# A nanobody interface on single-stranded DNA-binding protein

The binder covers a surface of β-strands and adjoining loops on a single-stranded DNA-binding protein from Pseudomonadota. Leucine, valine and methionine side chains lie there alongside polar and charged groups, including a lysine and several glutamates.

Target sequence: MALTSLIQVLKVNEKRSGSKDGRAWEMQDAECVLLNDDGEMEQVGVLQLPKALMGDAAPVPGIYMGAFALQAGMRDRRINAILTALTPYTRGKAGPAAGASAAPKV

Starting nanobody (VHH): QVQLQESGGGLVQPGGSLRLSCAASGSLSDYHIVGWYRQAPGKQREPVAISAGDDQTLYAEPVKGRFTISRDNAQNKVYLQMNSLKPEDTAVYYCWLLPRDSSDESWGQGTQVTVSS

Here is the predicted structure of the unmutated complex.
């Protein structure tokens, strides 16, 4: 199941990387604004980028429709929203964000 | 670490205006995100206005159309012009900055704005 929300990416922080127990790891996050359906600021936060959106694939600053997956944690079974995609969103012709993707055509 | 110092707060009547100023101790650039938060008594600190470079300016709904954030990178200053002030704008206002190379935000000490007859 995919959930969507309007996100403004303000900047992408430097990617960090290292090695633990012989395994490479990397992390990169972005400073973002959660926007309401009218494109107005509700909250400022930090969004962890999935590996597919790190490094050279990282988003430029701008407005996006963010897609999220619900996932349960392996150990604590807590359900979290995890970013899966960012799709550029056209400013000035604000449509609904939308997880409601109630477009009849599907 | 950038240090921030606000000024320009005070007591003003409803409908009045104030201009807040924030001096930054380090160089500002378009990669720095700057903004203003406010905290009214008994409430959580909330974002009011954010500037993330030339064309990315965001406002919270209650202040849109009345407040204007601006920045002067050459002078290392951030401003908040507050017009048409209302009693519900009464709060401590904080300058806020995210540096270009980290998520370590910096906060000013805050400046009190009181809107009262």
């Amino acid at each position: 199941m995919a959930l969507t929300s309007l996100i403004q990416v303000l900047k992408v922080n430097e990617k960090r990387s290292g090695s633990k127990d012989g395994r490479a790891w990397e992390m990169q996050d972005a400073e973002c604004v959660l926007l309401n359906d009218d494109g107005e600021m509700e909250q400022v936060g930090v969004l962890q980028l999935p590996k597919a959106l790190m490094g050279d694939a990282a988003p430029v600053p701008g407005i996006y429709m963010g897609a999220f997956a619900l996932q349960a944690g392996m150990r604590d079974r807590r359900i979290n929203a995890i970013l899966t995609a960012l799709t550029p969103y056209t400013r000035g012709k604000a449509g609904p964000a939308a997880g409601a993707s109630a477009a009849p055509k599907v | 670490q950038v240090q921030l110092q606000e000024s320009g707060g005070g007591l003003v009547q409803p409908g009045g205006s104030l201009r807040l100023s924030c001096a930054a101790s380090g160089s500002l650039s378009d990669y720095h995100i700057v903004g203003w938060y406010r905290q009214a008594p008994g409430k959580q600190r909330e974002p009011v206005a954010i500037s993330a470079g030339d064309d990315q300016t965001l406002y919270a709904e209650p202040v849109k159309g009345r407040f204007t954030i601006s920045r002067d990178n050459a002078q290392n200053k951030v401003y908040l012009q507050m017009n048409s002030l209302k009693p519900e704008d009464t709060a401590v206002y904080y300058c806020w900055l995210l540096p270009r190379d980290s998520s370590d935000e910096s906060w000013g000490q805050g400046t009190q704005v009181t809107v009262s007859s």

All structures are computed, and every statement about binding is a prediction from a modeled interface rather than a measurement. Residues are numbered sequentially along each chain, not by an antibody scheme.

In the starting model, binder Pro47, Ile50 and Leu58 gather around target Met41, while binder Ile33 and the CDR3 loop meet target Lys11. Each round applies substitutions to the current lead, the best nanobody so far.

## CDR3 and the surrounding binding face

Round 1 makes P99N/S102N in CDR3, where Pro99 and Ser102 each form a backbone hydrogen bond with target Lys11. The variant is a poorer predicted binder than the starting design. It has no reliable modeled position on the target. Proline's rigid ring may help shape the loop, although the two substitutions cannot be judged separately.

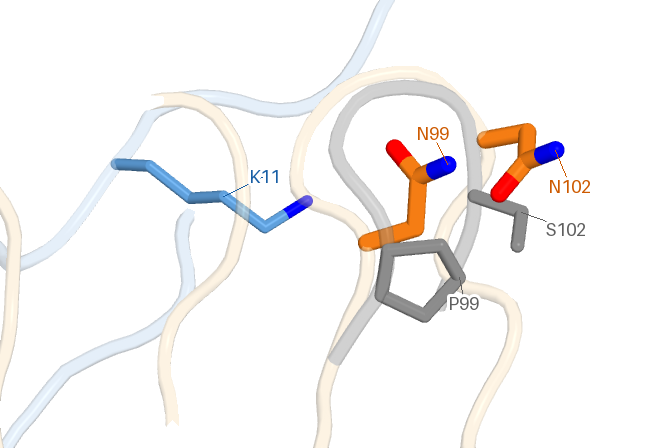
P99N/S102N beside target Lys11, with old side chains in gray, new ones in orange and target residues in blue. Throughout, dashed lines are the polar contacts of just the one model drawn; the description keeps to bonds found in a majority of the models.

Round 2 tests I50V/W96Q. Binder Ile50 rests against target Met41 and Val44, and binder Trp96 grazes the same valine. This pair scores below the starting design, and its placement is uncertain. Shortening one side chain and making the other polar probably leaves the hydrophobic patch less well covered.

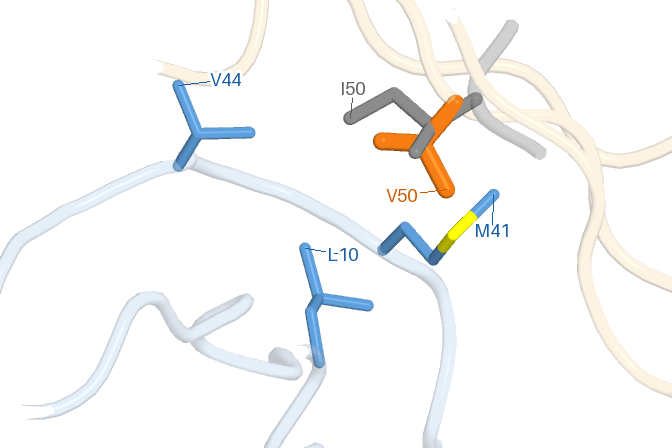
I50V with target Leu10, Met41 and Val44.

Round 3 introduces H32D/L58Q. Binder His32 has no stable partner, while Leu58 lies against target Gln8, Val33 and Met41. The result is a better predicted binder and becomes the current lead. Asp32 also lacks a stable partner, but Gln58 hydrogen-bonds to target Gln8 and packs against it, Leu35 and Met41. Binder Gln56 loses its hydrogen bond to target Gln8, and binder Lys64 its salt bridge to target Glu40. Glutamine may suit this partly polar edge, but the gain could come from either substitution.

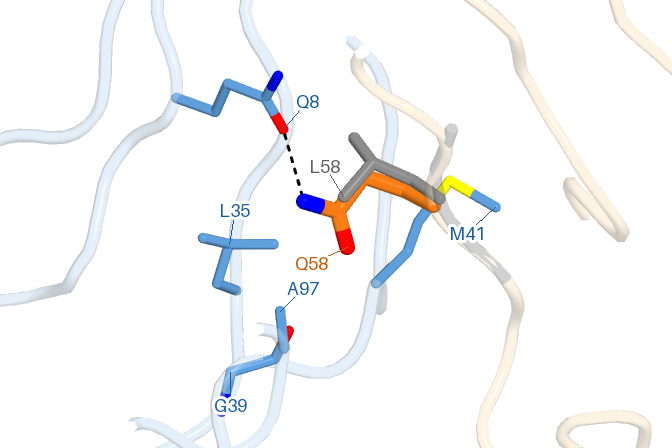
L58Q with target Gln8, Leu35, Gly39 and Met41.

In round 4, A52F/S103R replaces two lightly engaged residues: Ala52 brushes target Leu10, and Ser103 now only skims target Lys11, Asn13 and Glu31. The variant scores far below the current lead. No dependable complex emerges. Phenylalanine may be too bulky here, and arginine may be repelled by the target's lysine.

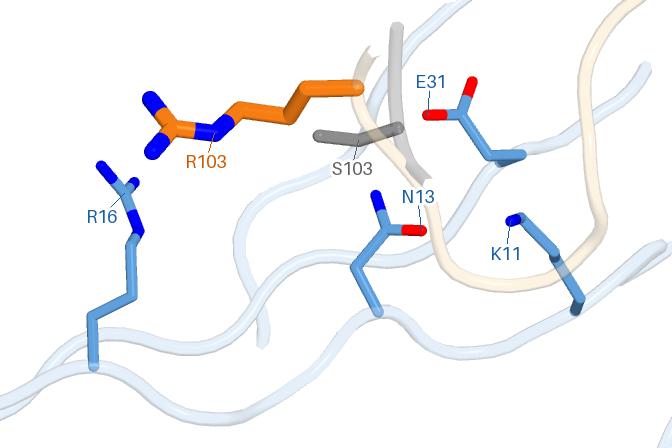
S103R near target Lys11, Asn13, Arg16 and Glu31.

Round 5 applies D32L/P99N, replacing an aspartate without a lasting contact and the proline whose backbone bonds to target Lys11. Predicted binding is much poorer, and the nanobody's position is unresolved. P99N is shared with round 1, which suggests that the proline matters, though removing a negative charge near the lysine could add to the cost.

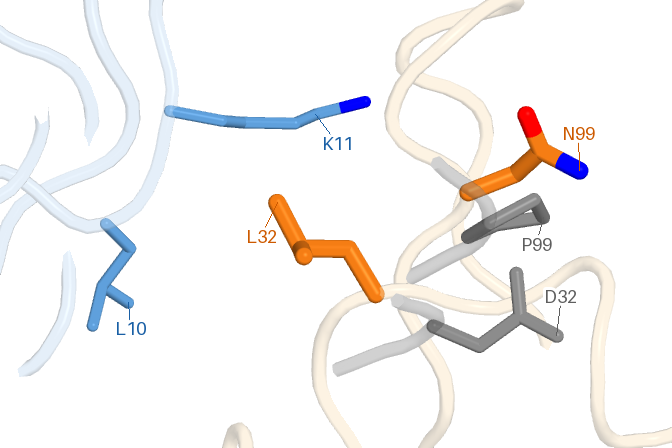
D32L/P99N beside target Leu10 and Lys11.

## CDR2 and the hydrophobic patch

Round 6 makes I50L/Y59N. Ile50 contacts target Leu10, Met41 and Val44, and Tyr59 shares a backbone-to-backbone hydrogen bond with that methionine. The design scores below the current lead. Leu50 keeps target Leu10 and Met41 but loses Val44, while Asn59 preserves the backbone bond and binder Lys64 regains its salt bridge to target Glu40. Isoleucine's branching may fit the patch more closely, or the tyrosine side chain may provide support that asparagine cannot.

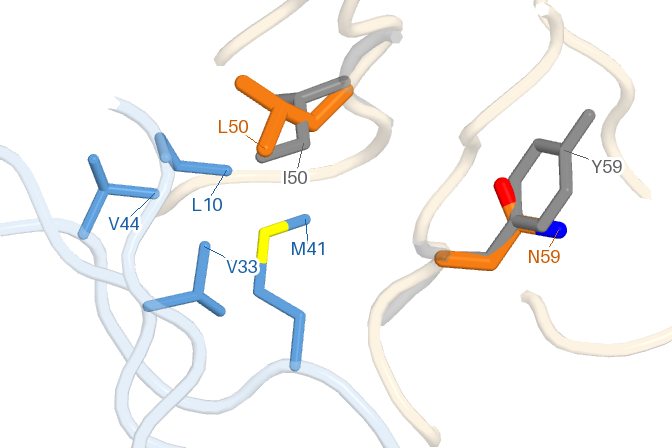
I50L/Y59N with target Leu10, Val33, Met41 and Val44.

In round 7, A52L/L98K alters the alanine bordering target Leu10 and the leucine lying against target Lys11 and Glu31. This is a far poorer predicted binder, with no trustworthy bound arrangement. Crowding at position 52 would agree with round 4, but placing a lysine beside the target's own lysine is also a plausible cause.

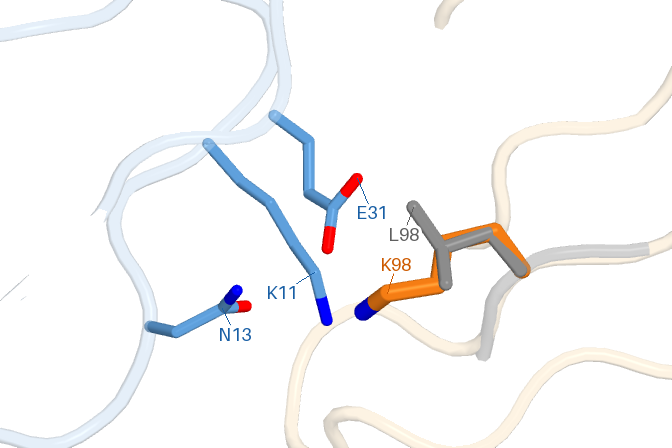
L98K near target Lys11, Asn13 and Glu31.

Round 8 tests Y59F/D101Y. Tyr59 makes its backbone bond to target Met41, and Asp101 lightly touches target Lys11. The variant falls below the current lead in predicted binding. Phe59 loses the bond and only grazes the methionine, Tyr101 remains marginal, and binder Gln56 recovers its hydrogen bond to target Gln8. The hydroxyl of Tyr59 is not part of the lost bond, so any effect of removing it is presumably indirect.

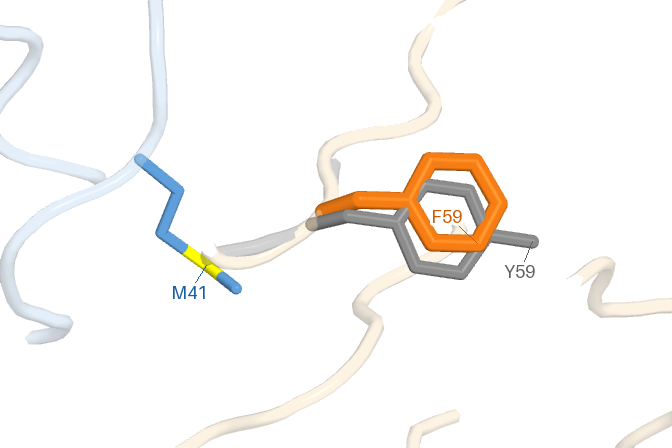
Y59F beside target Met41.

Round 9 makes the single substitution G53E at a position with no persistent target contact. It scores above the current lead and is carried forward with H32D/L58Q. Glu53 does not engage the target either, although binder Glu61 no longer sits close to the like-charged target Glu40. Replacing a flexible glycine may steady CDR2, but no direct contact explains the gain.

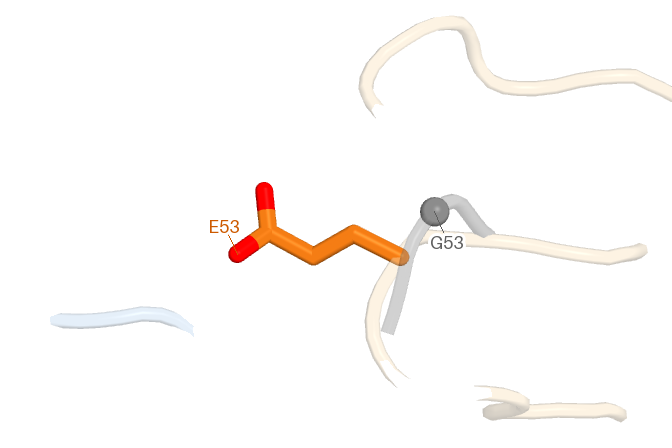
G53E, with no target residue near enough to be drawn.

Round 10 introduces Q58W, replacing the glutamine that hydrogen-bonds to target Gln8 and lies against it, Leu35 and Met41. The outcome is a much poorer predicted binder, which cannot be placed with confidence. The loss belongs to this substitution alone. A site that has accommodated leucine and glutamine probably lacks room for an indole ring.

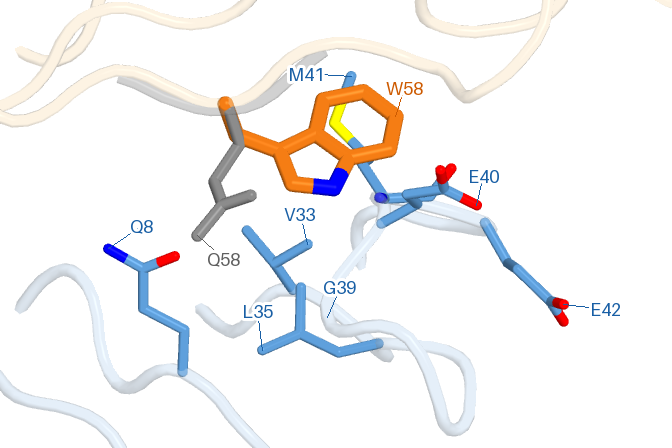
Q58W among target Gln8, Val33, Leu35 and Met41.

In round 11, Y59W/S102A changes two residues that make backbone hydrogen bonds, Tyr59 with target Met41 and Ser102 with target Lys11. The pair scores below the current lead. Both bonds survive, and the salt bridge from binder Lys64 to target Glu40 returns, so the contacts leave the decline unexplained.

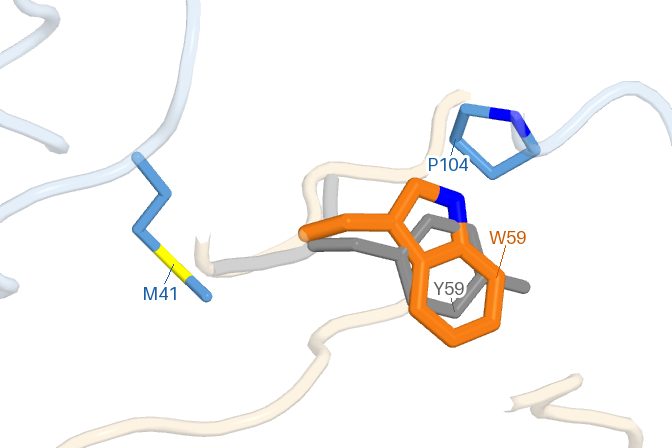
Y59W with target Met41 and Pro104.

## From target Gln8 and Met41 to Lys11

Round 12 applies Q58L/R100W. Gln58 bonds to target Gln8 and also contacts Leu35 and Met41, while binder Arg100 has a backbone hydrogen bond to target Lys11. Predicted binding is about unchanged, and the current lead stays. Leu58 resumes its original packing with target Gln8, Val33 and Met41, and Trp100 keeps the backbone bond. Unless opposing effects cancel, position 58 accepts either medium-sized residue, which cautions against crediting glutamine alone for round 3.

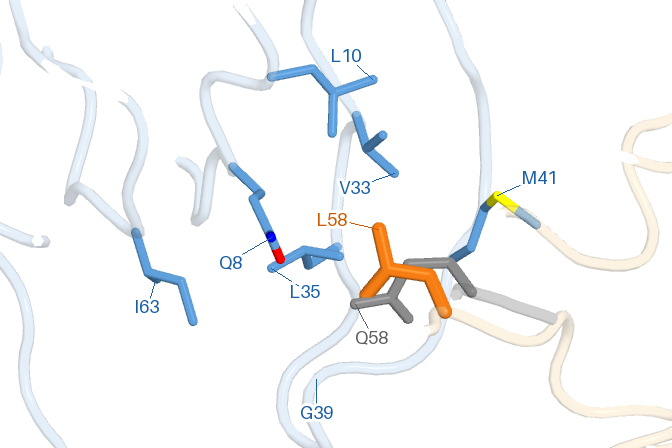
Q58L with target Gln8, Val33, Leu35 and Met41.

Round 13 makes Q56G/S103T. In the current lead, Gln56 hydrogen-bonds to target Gln8, and Ser103 brushes target Asn13 and Glu31. The variant scores roughly level and is not kept. Gly56 only skims target Gln8 and Leu10, whereas Thr103 packs against target Asn13 and binder Asp32 gains packing and a salt bridge with target Lys11. Meanwhile, binder Trp96 loses its packing with target Val44, binder Ser102 loses its backbone bond, and binder Glu61 again approaches target Glu40. These gains and losses plausibly offset one another.

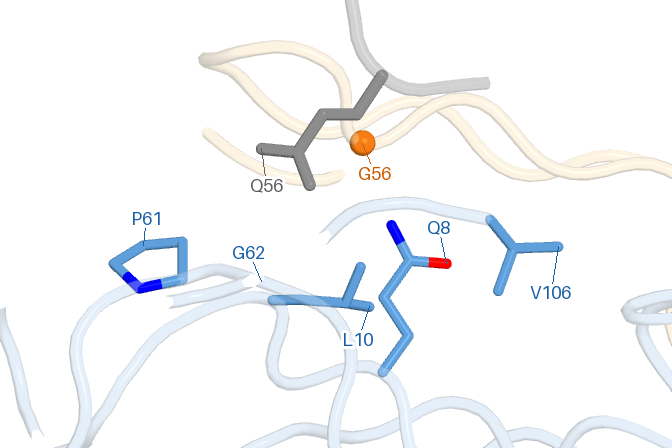
Q56G near target Gln8, Leu10, Pro61 and Gly62.

In round 14, Y59G/D101G removes the side chains of Tyr59, backbone-bonded to target Met41, and Asp101, at the fringe of target Lys11. The design scores far below the current lead, and its contacts cannot be assigned reliably. Glycine can still form backbone bonds, but its flexibility may loosen the segments that present them.

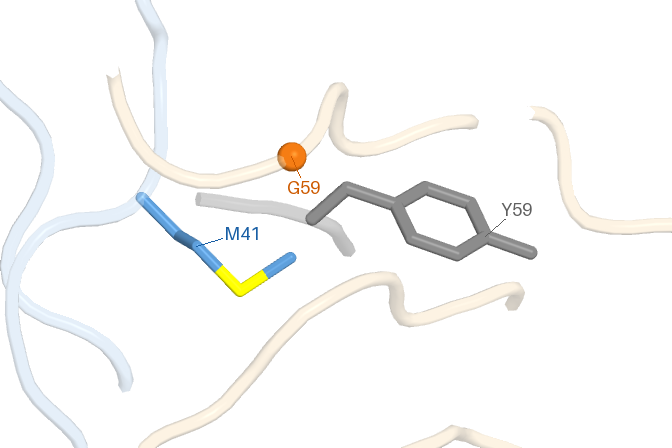
Y59G beside target Met41.

Round 15 tests I50F alone, where the isoleucine sits against target Leu10 and Met41. The substitution yields a far poorer predicted binder with no well-defined placement. Since phenylalanine is also hydrophobic, shape is the likely problem. A close fit for isoleucine would also agree with the paired valine and leucine variants.

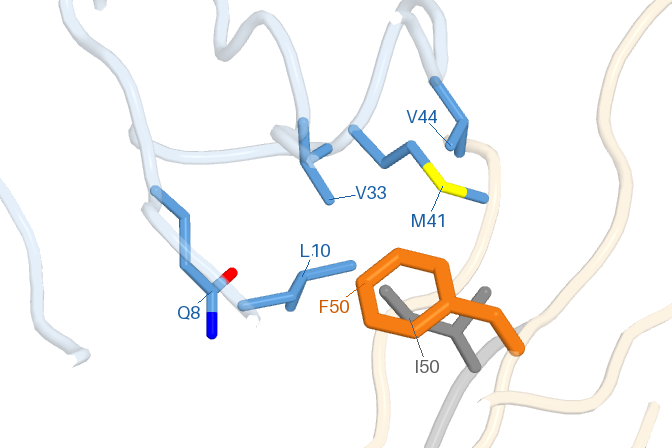
I50F among target Gln8, Leu10, Val33, Met41 and Val44.

Round 16 introduces Q58W/S102G. Gln58 engages target Gln8, Leu35 and Met41, and binder Ser102 has its backbone bond to target Lys11. The variant lands far below the current lead in predicted binding, and the complex is too uncertain to interpret. Tryptophan alone produces a large loss in round 10, so little can be inferred about the glycine.

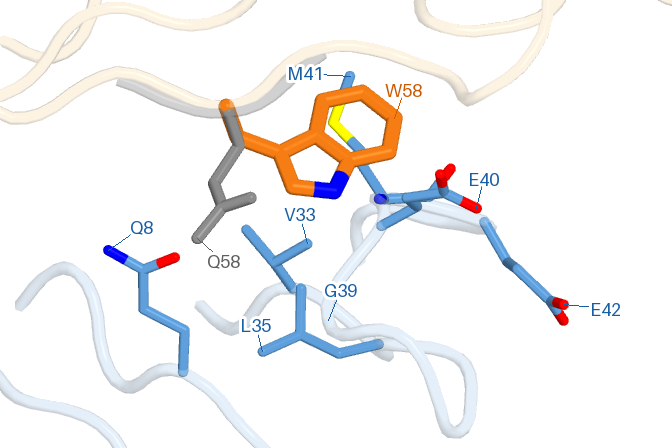
Q58W near target Gln8, Val33, Leu35 and Met41.

Round 17 applies L98I/R100Y. Leu98 lies against target Lys11 and Glu31, and binder Arg100 makes a backbone bond to that lysine. The variant is a better predicted binder and becomes the current lead. Ile98 and Tyr100 touch their predecessors' partners only lightly. Instead, binder Asp32 packs against target Lys11 and forms a salt bridge with it, and binder Ile33 reaches target Glu31. Binder Gln58 loses its packing with target Gln8, and binder Tyr59 its backbone bond. The CDR3 changes may let CDR1 settle closer, and removing arginine may ease repulsion near the lysine, but neither substitution is tested alone.

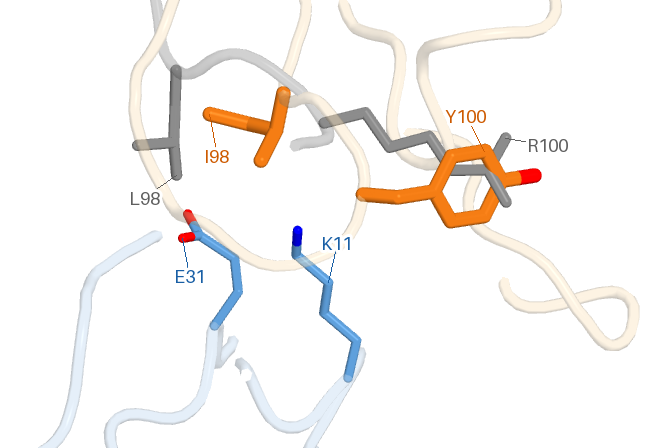
L98I/R100Y with target Lys11 and Glu31.

## The whole interface

The best design comes from round 17 and carries H32D/G53E/L58Q/L98I/R100Y. It is a far better predicted binder than the starting nanobody, although confidence in its modeled interface is only moderate.

Final sequence: QVQLQESGGGLVQPGGSLRLSCAASGSLSDYDIVGWYRQAPGKQREPVAISAEDDQTQYAEPVKGRFTISRDNAQNKVYLQMNSLKPEDTAVYYCWLIPYDSSDESWGQGTQVTVSS

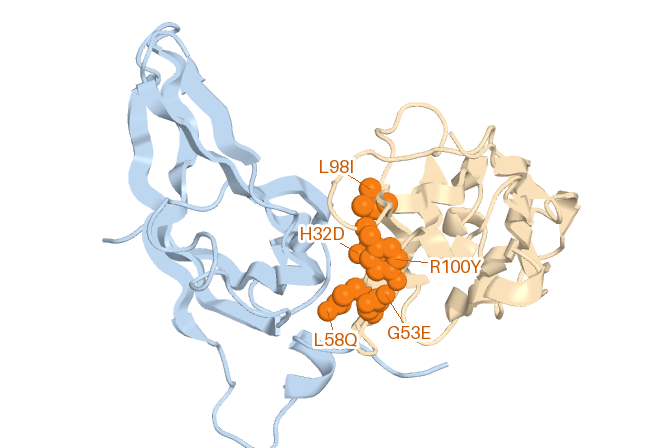
The final complex, with the target in pale blue, the binder in pale orange and side chains that differ from the start as orange spheres.

The predictions favor closely fitted nonpolar cover over target Leu10, Met41 and Val44, supplied by binder Ile33, Pro47, Ile50, Ala52 and Trp96. Isoleucine is preferred at binder position 50, and position 52 appears best kept small. Position 58 takes glutamine or leucine. In the final model, binder Gln58 and Gln56 both hydrogen-bond to target Gln8.

Around target Lys11, the favored arrangement is an aspartate at binder position 32, an aliphatic residue at 98, and backbone hydrogen bonds from Pro99 and Ser102. Binder Ser103 adds hydrogen bonds to target Asn13 and Glu31, and binder position 100 accepts an aromatic side chain. Outside the contact surface, glutamate is preferred to glycine at binder position 53.

The predictions argue most clearly against large aromatic residues at binder positions 50 and 58. Evidence from paired substitutions also discourages replacing Tyr59 or Pro99, or adding positive charge near target Lys11. A salt bridge to target Glu40 appears dispensable, since it returns in poorer predicted binders and is absent from the best design.